Interviewer: The target is Peptidase C51 domain-containing protein: MTLDEFVKKYNGKKVDFDGRYGAQCVDLFRQYCSDVLNIPQPAGVTGAREFYTEYEKKPVEVKYLQKLPYPENKPIAGDVVIFDKMRGNPYGHIAIVIAADKNYIKVLEQDGYAQTGTKFAYWKYTHVLGFLRKREEA

The starting antibody Fv, numbered sequentially along each chain, is: VH: QVQLVQSGAEVKKPGASVKVSCKASGYIYPNDVIHWVRQAPGQGLEWMGWINIYDGDTNYAQKVQGRVTMTADTSTSTAYMDLRSLRSDDTAVYYCARLVGSPLYDVWGQGTTVTVSS VL: DIVMTQTPLSLSVTPGQPASISCKSSQSPLFNDGPLGLYWYLQKPGQPPQLLIYEASRRASGVPDRFSGSGSGTDFTLKISRVEAEDVGIYYCMQELFLTLTFGQGTKVEIK

A model of the two together, with the target as the first chain:
Amino acid sequence: MTLDEFVKKYNGKKVDFDGRYGAQCVDLFRQYCSDVLNIPQPAGVTGAREFYTEYEKKPVEVKYLQKLPYPENKPIAGDVVIFDKMRGNPYGHIAIVIAADKNYIKVLEQDGYAQTGTKFAYWKYTHVLGFLRKREEA
Amino acid sequence: QVQLVQSGAEVKKPGASVKVSCKASGYIYPNDVIHWVRQAPGQGLEWMGWINIYDGDTNYAQKVQGRVTMTADTSTSTAYMDLRSLRSDDTAVYYCARLVGSPLYDVWGQGTTVTVSS
Amino acid sequence: DIVMTQTPLSLSVTPGQPASISCKSSQSPLFNDGPLGLYWYLQKPGQPPQLLIYEASRRASGVPDRFSGSGSGTDFTLKISRVEAEDVGIYYCMQELFLTLTFGQGTKVEIK
Repeated sequence: MTLDEFVKKYNGKKVDFDGRYGAQCVDLFRQYCSDVLNIPQPAGVTGAREFYTEYEKKPVEVKYLQKLPYPENKPIAGDVVIFDKMRGNPYGHIAIVIAADKNYIKVLEQDGYAQTGTKFAYWKYTHVLGFLRKREEA
Repeated sequence: QVQLVQSGAEVKKPGASVKVSCKASGYIYPNDVIHWVRQAPGQGLEWMGWINIYDGDTNYAQKVQGRVTMTADTSTSTAYMDLRSLRSDDTAVYYCARLVGSPLYDVWGQGTTVTVSS
Repeated sequence: DIVMTQTPLSLSVTPGQPASISCKSSQSPLFNDGPLGLYWYLQKPGQPPQLLIYEASRRASGVPDRFSGSGSGTDFTLKISRVEAEDVGIYYCMQELFLTLTFGQGTKVEIK
């Protein structure tokens, strides 16, 4: 399905991809891998930041997704953005890019703290590690 | 469950300034912004800008650029809008609001009437 | 600068009859979030605006199903299938793009 279809399907809903540990930011990413990216499930992580910091050790991500460091790269719609640890969050964050300008990234995200389900949010670039982008098929 | 409570009505003369407060009950979430929207008598809604309560970042509408300053006091969860060099066409009800994310975040203050008359 | 144009600006409706309000954006949404940033508000006399519709077509909690939104691209519509006395007020469409808000001029709905 397309990014727009994915947003319409899941925005405002809780996504618990494997029925474990409640809805978290990684659960939305796993659903995105299945529904839009059409790639195998990435391996488990302790924190979302590891999808970026441990990218080279992740066979699914290396095969199907391009790692794009920030600030050398700008996000585009459909990218997966990964945030480093930050105040009150030692695990980082992962979200789906909807749009971006020079100051903010509009994302579709889910967090486990408020259990509000999937929503839009605006993030500054302050803690961005970089992006994962679907590779084009050759 | 978030509420926005604004300061009371103000009457000002042309050339003066006004500072309207907006107190949020609840916690400040990173990337939370408070929008300011005004409405002149018998007219529509006009966006003035926003402030991020957490870090004080702002963005102002072009029509009020240079006359408006938005500030925040994180310790009291209060946003402020200061409009300077008042003119009679600044007479309006001024609203603060949270409008982005999900419908659960759509919250408006009760409004603050500012009257500018000689 | 985006301009939101509402038509009509005023609407007088017999109770129980349908009403329809158009909202047109001067600029096609440039990102995948066009309808996603489109909202409808009702402002009753002496009150702040109340959210009716978000994402162009989704009703906010507690909003009766006689209210429906539709549209895409630059053209959006709010419909009230049967207008009731409590529906009187001014209706605004609003587009949000990167935290910048643009309101339509408003449509006053009255009961005949």

Designer: Every structure here is modeled, so each effect on binding is a prediction, not a measurement.

Interviewer: What happens with H:p.Asp55Arg + L:p.Asn32Tyr, on the heavy and light chains respectively?

Designer: Predicted affinity falls. H:Asp55 in CDR-H2 forms a salt bridge with target Lys124, while L:Asn32 in CDR-L1 only grazes target Asp4. Arginine could repel that lysine, but the variant has no reliable pose and the two changes cannot be separated.

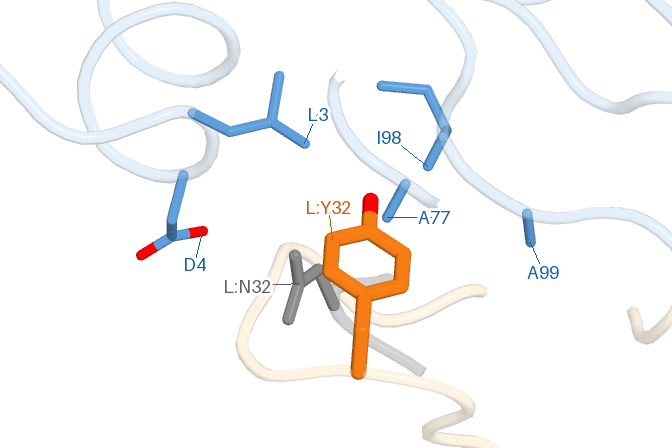
L:p.Asn32Tyr is shown with the old side chain in gray, the new one in orange, and target residues including Leu3, Asp4 and Ala77 in blue. These views use one predicted model apiece and draw its polar contacts as dashes; only those that persist from model to model count as bonds in the text.

Interviewer: And L:p.Leu36Ile + L:p.Leu99Tyr?

Designer: With this pair, predicted affinity falls. L:Leu36 in CDR-L1 rests against target Val7 and Phe120, and L:Leu99 in CDR-L3 against target Tyr122. Different branching or a bulkier ring might spoil the fit, though the new contacts are too uncertain to tell.

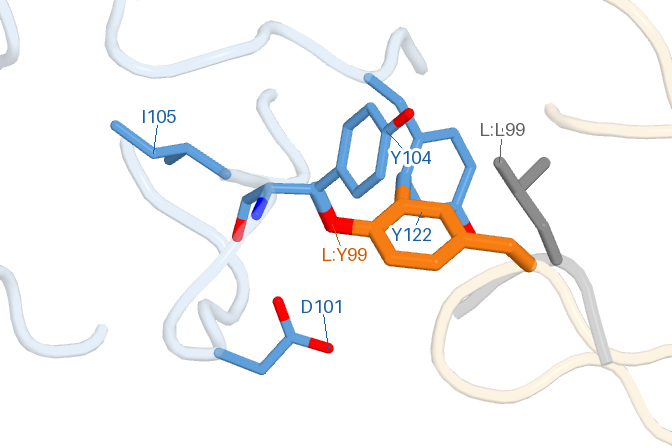
L:p.Leu99Tyr appears with target Asp101, Tyr104 and Tyr122.

Interviewer: What does H:p.Asp55Leu do alone?

Designer: Predicted affinity falls, and the model cannot place the antibody with confidence. Leucine has no charge to pair with target Lys124. Both variants that replace this aspartate fare worse, which suggests that its negative charge is useful.

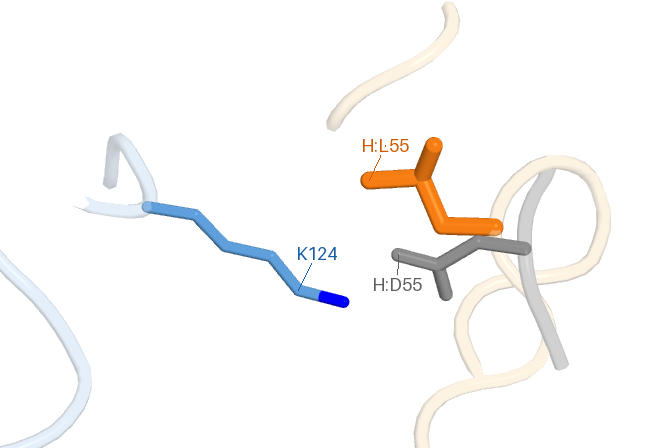
H:p.Asp55Leu is laid onto the earlier design's pose beside target Lys124.

Interviewer: How about L:p.Arg58Lys?

Designer: Although the charge is preserved, predicted affinity falls. L:Arg58 in CDR-L2 hydrogen-bonds to the backbone of target Asn11. Lysine may lack the reach and bonding geometry of arginine's guanidinium group, but there is no dependable pose to confirm that.

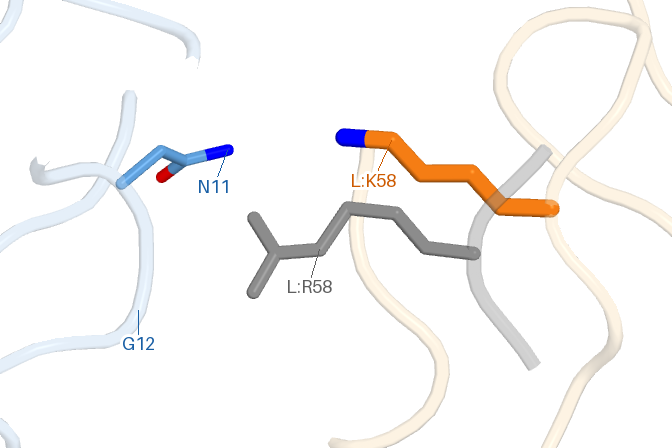
L:p.Arg58Lys is drawn with target Asn11 and Gly12.

Interviewer: What follows from H:p.Asn31Trp?

Designer: A fall in predicted affinity. H:Asn31 in CDR-H1 hydrogen-bonds to the backbone of target Tyr122, on a strand. The tryptophan's position is unresolved, but a large indole plausibly fits poorly so near the target's main chain.

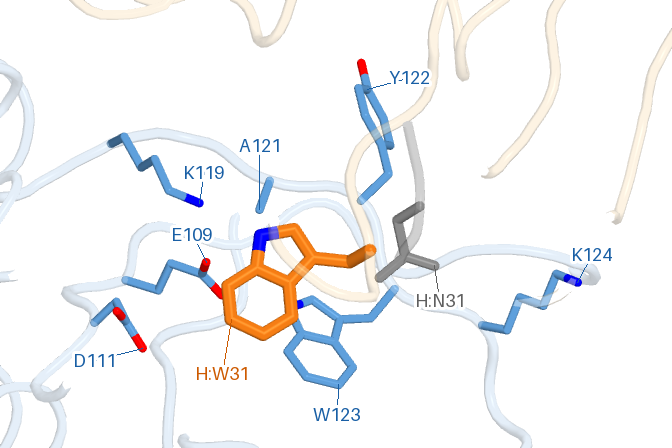
H:p.Asn31Trp appears among target residues including Ala121, Tyr122 and Trp123.

Interviewer: And H:p.Asp57Gln?

Designer: Predicted affinity falls, so the starting sequence remains the working design. H:Asp57 in CDR-H2 hydrogen-bonds to target Tyr104 and lies against target Lys124, forming a salt bridge. Glutamine can hydrogen-bond but is neutral, so lost charge is a likely cause, though the new binding arrangement is uncertain.

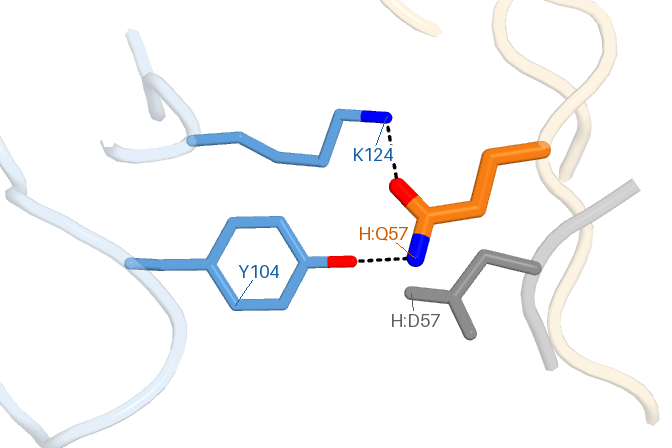
H:p.Asp57Gln is shown with target Tyr104 and Lys124.

Interviewer: How does L:p.Phe98Gly fare?

Designer: Predicted affinity rises, and this becomes the working design. L:Phe98 in CDR-L3 lies across target Ala99, Ala100, Asp101 and Tyr122, whereas glycine keeps only the hydrogen bond from its backbone to target Tyr122.

The antibody also shifts. H:Asn31 meets target Trp123, H:Leu104 meets target Gly12, and the backbone of H:Tyr54 bonds to target Arg87. Meanwhile H:Asp55 loses its salt bridge and L:Leu36 leaves target Val7 and Phe120. The gain may come from this repositioning, since the local contacts do not explain it.

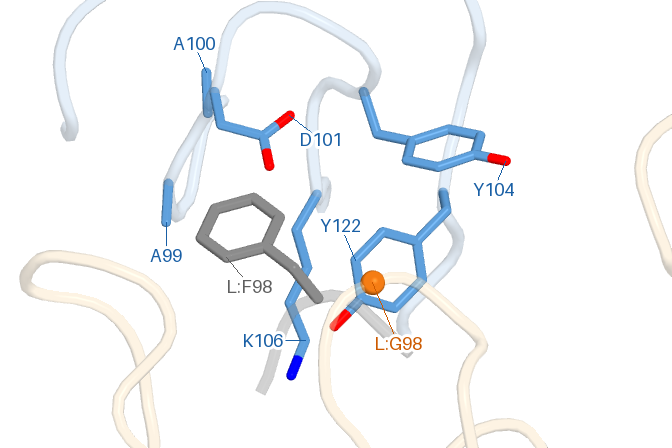
L:p.Phe98Gly is drawn with target Ala99, Ala100, Asp101 and Tyr122.

Interviewer: From there, what about L:p.Gly34Ser + L:p.Gly98Phe?

Designer: Predicted affinity rises again, and both changes carry forward. The restored ring regains its packing. In CDR-L1, L:Gly34 skims target Ile98 and Ala99, while the serine skims target Asp4. H:Asp55 recovers its salt bridge, L:Leu36 returns to target Phe120, and H:Tyr105 gains a hydrogen bond to target Thr116. Losses include the bond from H:Asn31 to target Tyr122.

This step cannot divide the credit. However, the variant differs from the start only by L:Ser34, so serine appears preferable to glycine there when L:Phe98 is present.

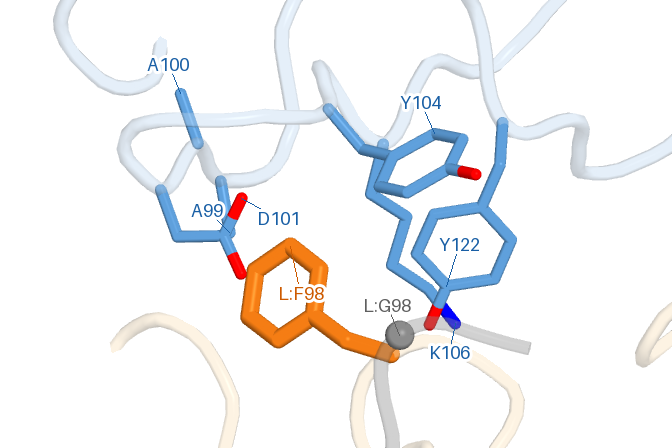
L:p.Gly98Phe appears with target Ala99, Ala100, Asp101 and Tyr122.

Interviewer: What is the effect of H:p.Tyr105Trp + L:p.Glu96Asp?

Designer: Predicted affinity falls sharply. H:Tyr105 in CDR-H3 hydrogen-bonds to target Thr116 and Gly117 and leans on target Thr116 and Lys119. L:Glu96 in CDR-L3 forms a salt bridge with target Lys106 and both touches and hydrogen-bonds to target Tyr122. Tryptophan lacks the hydroxyl and aspartate has a shorter reach, so either could be responsible. No trustworthy pose emerges to distinguish them.

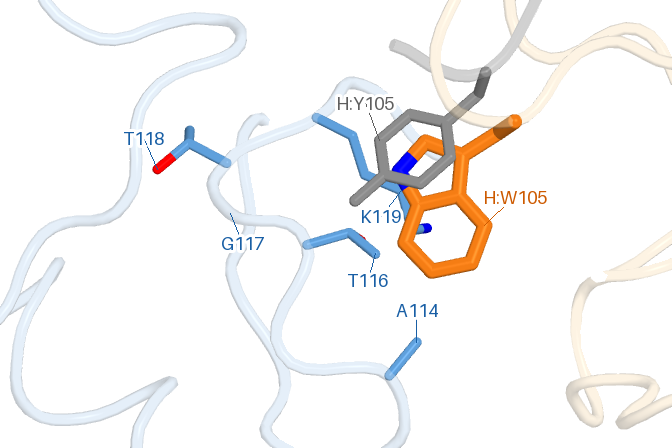
H:p.Tyr105Trp is shown with target Thr116, Gly117 and Lys119.

Interviewer: And H:p.Tyr105Arg by itself?

Designer: Predicted affinity holds about level, and the working design keeps tyrosine. Arginine makes no lasting contact, and neighboring CDR-H3 residues lose contacts with target Asn11, Gly12 and Lys119. However, H:Tyr29 engages target Thr116 and Lys119, and L:Asn32 bonds to target Asp4, which may compensate.

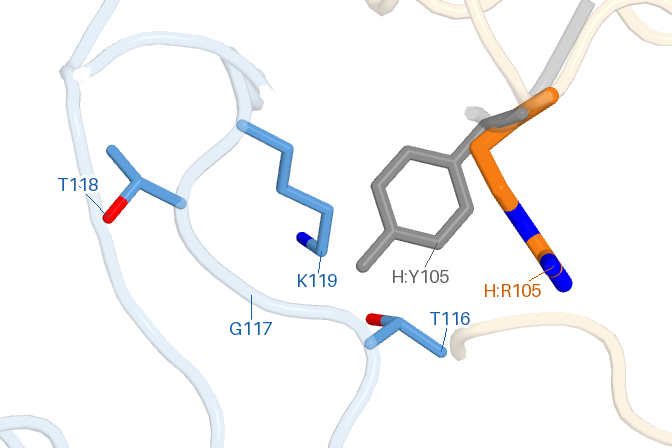
H:p.Tyr105Arg is drawn beside target Thr116 through Lys119.

Interviewer: What about H:p.Tyr105Phe + L:p.Leu99Tyr?

Designer: Here predicted affinity falls. H:Phe105 still rests on target Thr116 and Lys119 but lacks tyrosine's hydrogen bonds, while L:Tyr99 contacts target Tyr122 as leucine does. Arginine gives up the same bonds without a clear penalty, so their loss is an incomplete explanation. L:Tyr99 appears in two poorer variants, which makes it suspect, although neither isolates it.

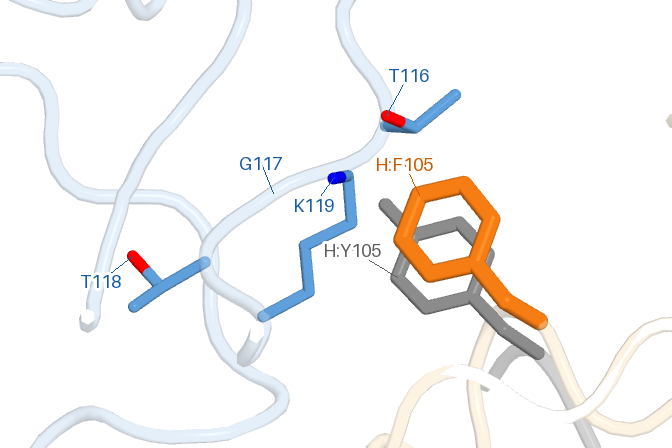
H:p.Tyr105Phe appears beside target Thr116 through Lys119.

Interviewer: How does L:p.Asn32Val compare?

Designer: Predicted affinity falls, so asparagine stays. L:Asn32 lightly brushes target Leu3, Ala77 and Ile98, while valine finds no consistent partner. Its neighbor L:Phe31 moves from target Ala99 and Lys106 to target Leu3 and Asp4, and L:Arg58 loses its packing with target Lys8. The cost may therefore be indirect, through the positioning of CDR-L1.

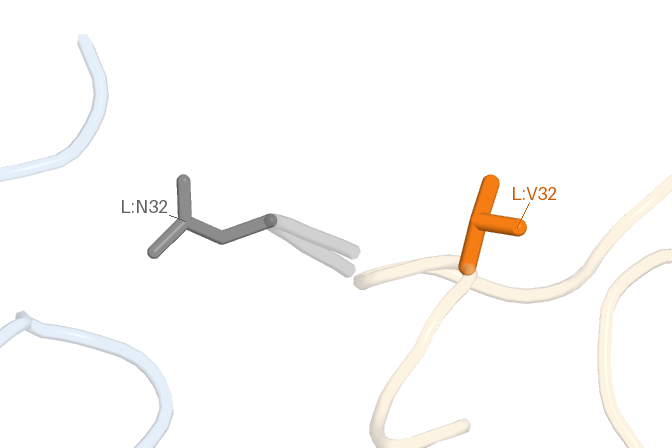
L:p.Asn32Val is shown with the old binder laid onto the new pose and no target residue close enough to draw.

Interviewer: What does H:p.Asn31Thr do?

Designer: Predicted affinity rises, and threonine joins the working design. Both residues sit against target Trp123, but nearby H:Tyr29 now hydrogen-bonds to target Thr116 and presses on target Lys119, while H:Gly101 loses its backbone bond to target Asn11. A compact, branched side chain may settle CDR-H1 in a way that asparagine and bulky tryptophan do not.

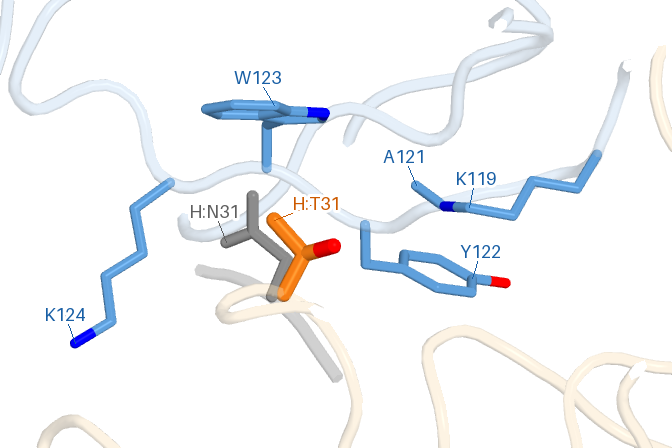
H:p.Asn31Thr is drawn with target Lys119, Tyr122 and Trp123.

Interviewer: And H:p.Leu104Thr?

Designer: Predicted affinity is essentially unchanged, and leucine stays. H:Leu104 in CDR-H3 touches target Gly12, whereas threonine has no persistent contact. The backbone of H:Gly101 regains its bond to target Asn11, perhaps offsetting the loss.

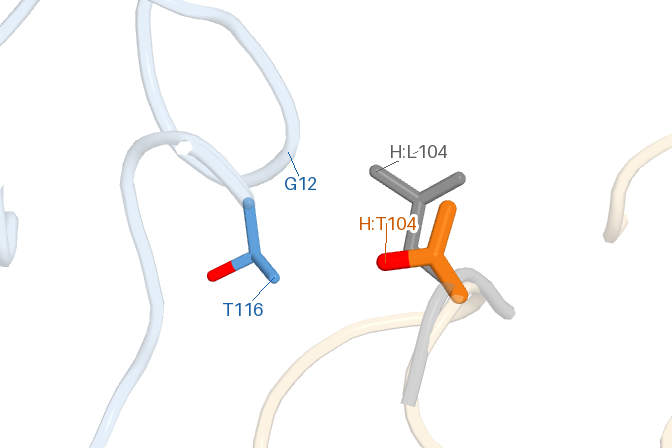
H:p.Leu104Thr appears with target Gly12 and Thr116.

Interviewer: Which design is best overall?

Designer: The one carrying H:p.Asn31Thr + L:p.Gly34Ser, whose predicted affinity is far above that of the start: VH: QVQLVQSGAEVKKPGASVKVSCKASGYIYPTDVIHWVRQAPGQGLEWMGWINIYDGDTNYAQKVQGRVTMTADTSTSTAYMDLRSLRSDDTAVYYCARLVGSPLYDVWGQGTTVTVSS VL: DIVMTQTPLSLSVTPGQPASISCKSSQSPLFNDSPLGLYWYLQKPGQPPQLLIYEASRRASGVPDRFSGSGSGTDFTLKISRVEAEDVGIYYCMQELFLTLTFGQGTKVEIK

Its interface is modeled with confidence, and L:Ser34 now hydrogen-bonds to target Asp4, on a helix.

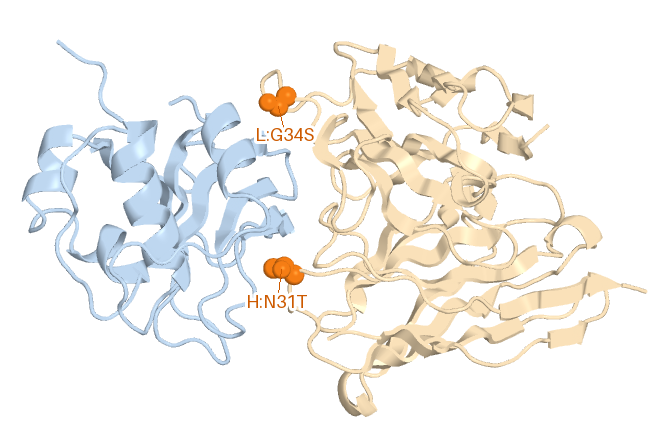
The whole final complex shows the target in pale blue, the binder in pale orange, and the side chains from H:p.Asn31Thr + L:p.Gly34Ser as orange spheres.

Interviewer: What does this target want from a binder?

Designer: The predictions favor acidic side chains facing two of its lysines: H:Asp55 and H:Asp57 at target Lys124 and, less directly supported, L:Glu96 at target Lys106. Around the target's strands, the best design supplies nonpolar packing, with L:Phe31 and L:Phe98 on target Ala99, L:Phe98 and L:Leu99 on target Tyr122, and L:Leu36 and H:Val100 on target Phe120. Even so, L:Phe98 is dispensable in a shifted pose.

They also favor small polar residues at H:Thr31, L:Asn32 and L:Ser34, and L:Arg58 reaching the target's backbone around Lys8 and Asn11. H:Tyr27, H:Tyr29 and H:Tyr105 cover the target's loop around Ala114 and Thr116, although H:Tyr105 can give way to arginine, and its neighbor H:Leu104 to threonine.

The predictions argue against removing either CDR-H2 negative charge, putting tryptophan at H:31 or valine at L:32, and shortening L:Arg58 to lysine. L:Ile36, L:Asp96, L:Tyr99, L:Tyr32, H:Trp105 and H:Phe105 also deserve caution, though each is seen only alongside another change.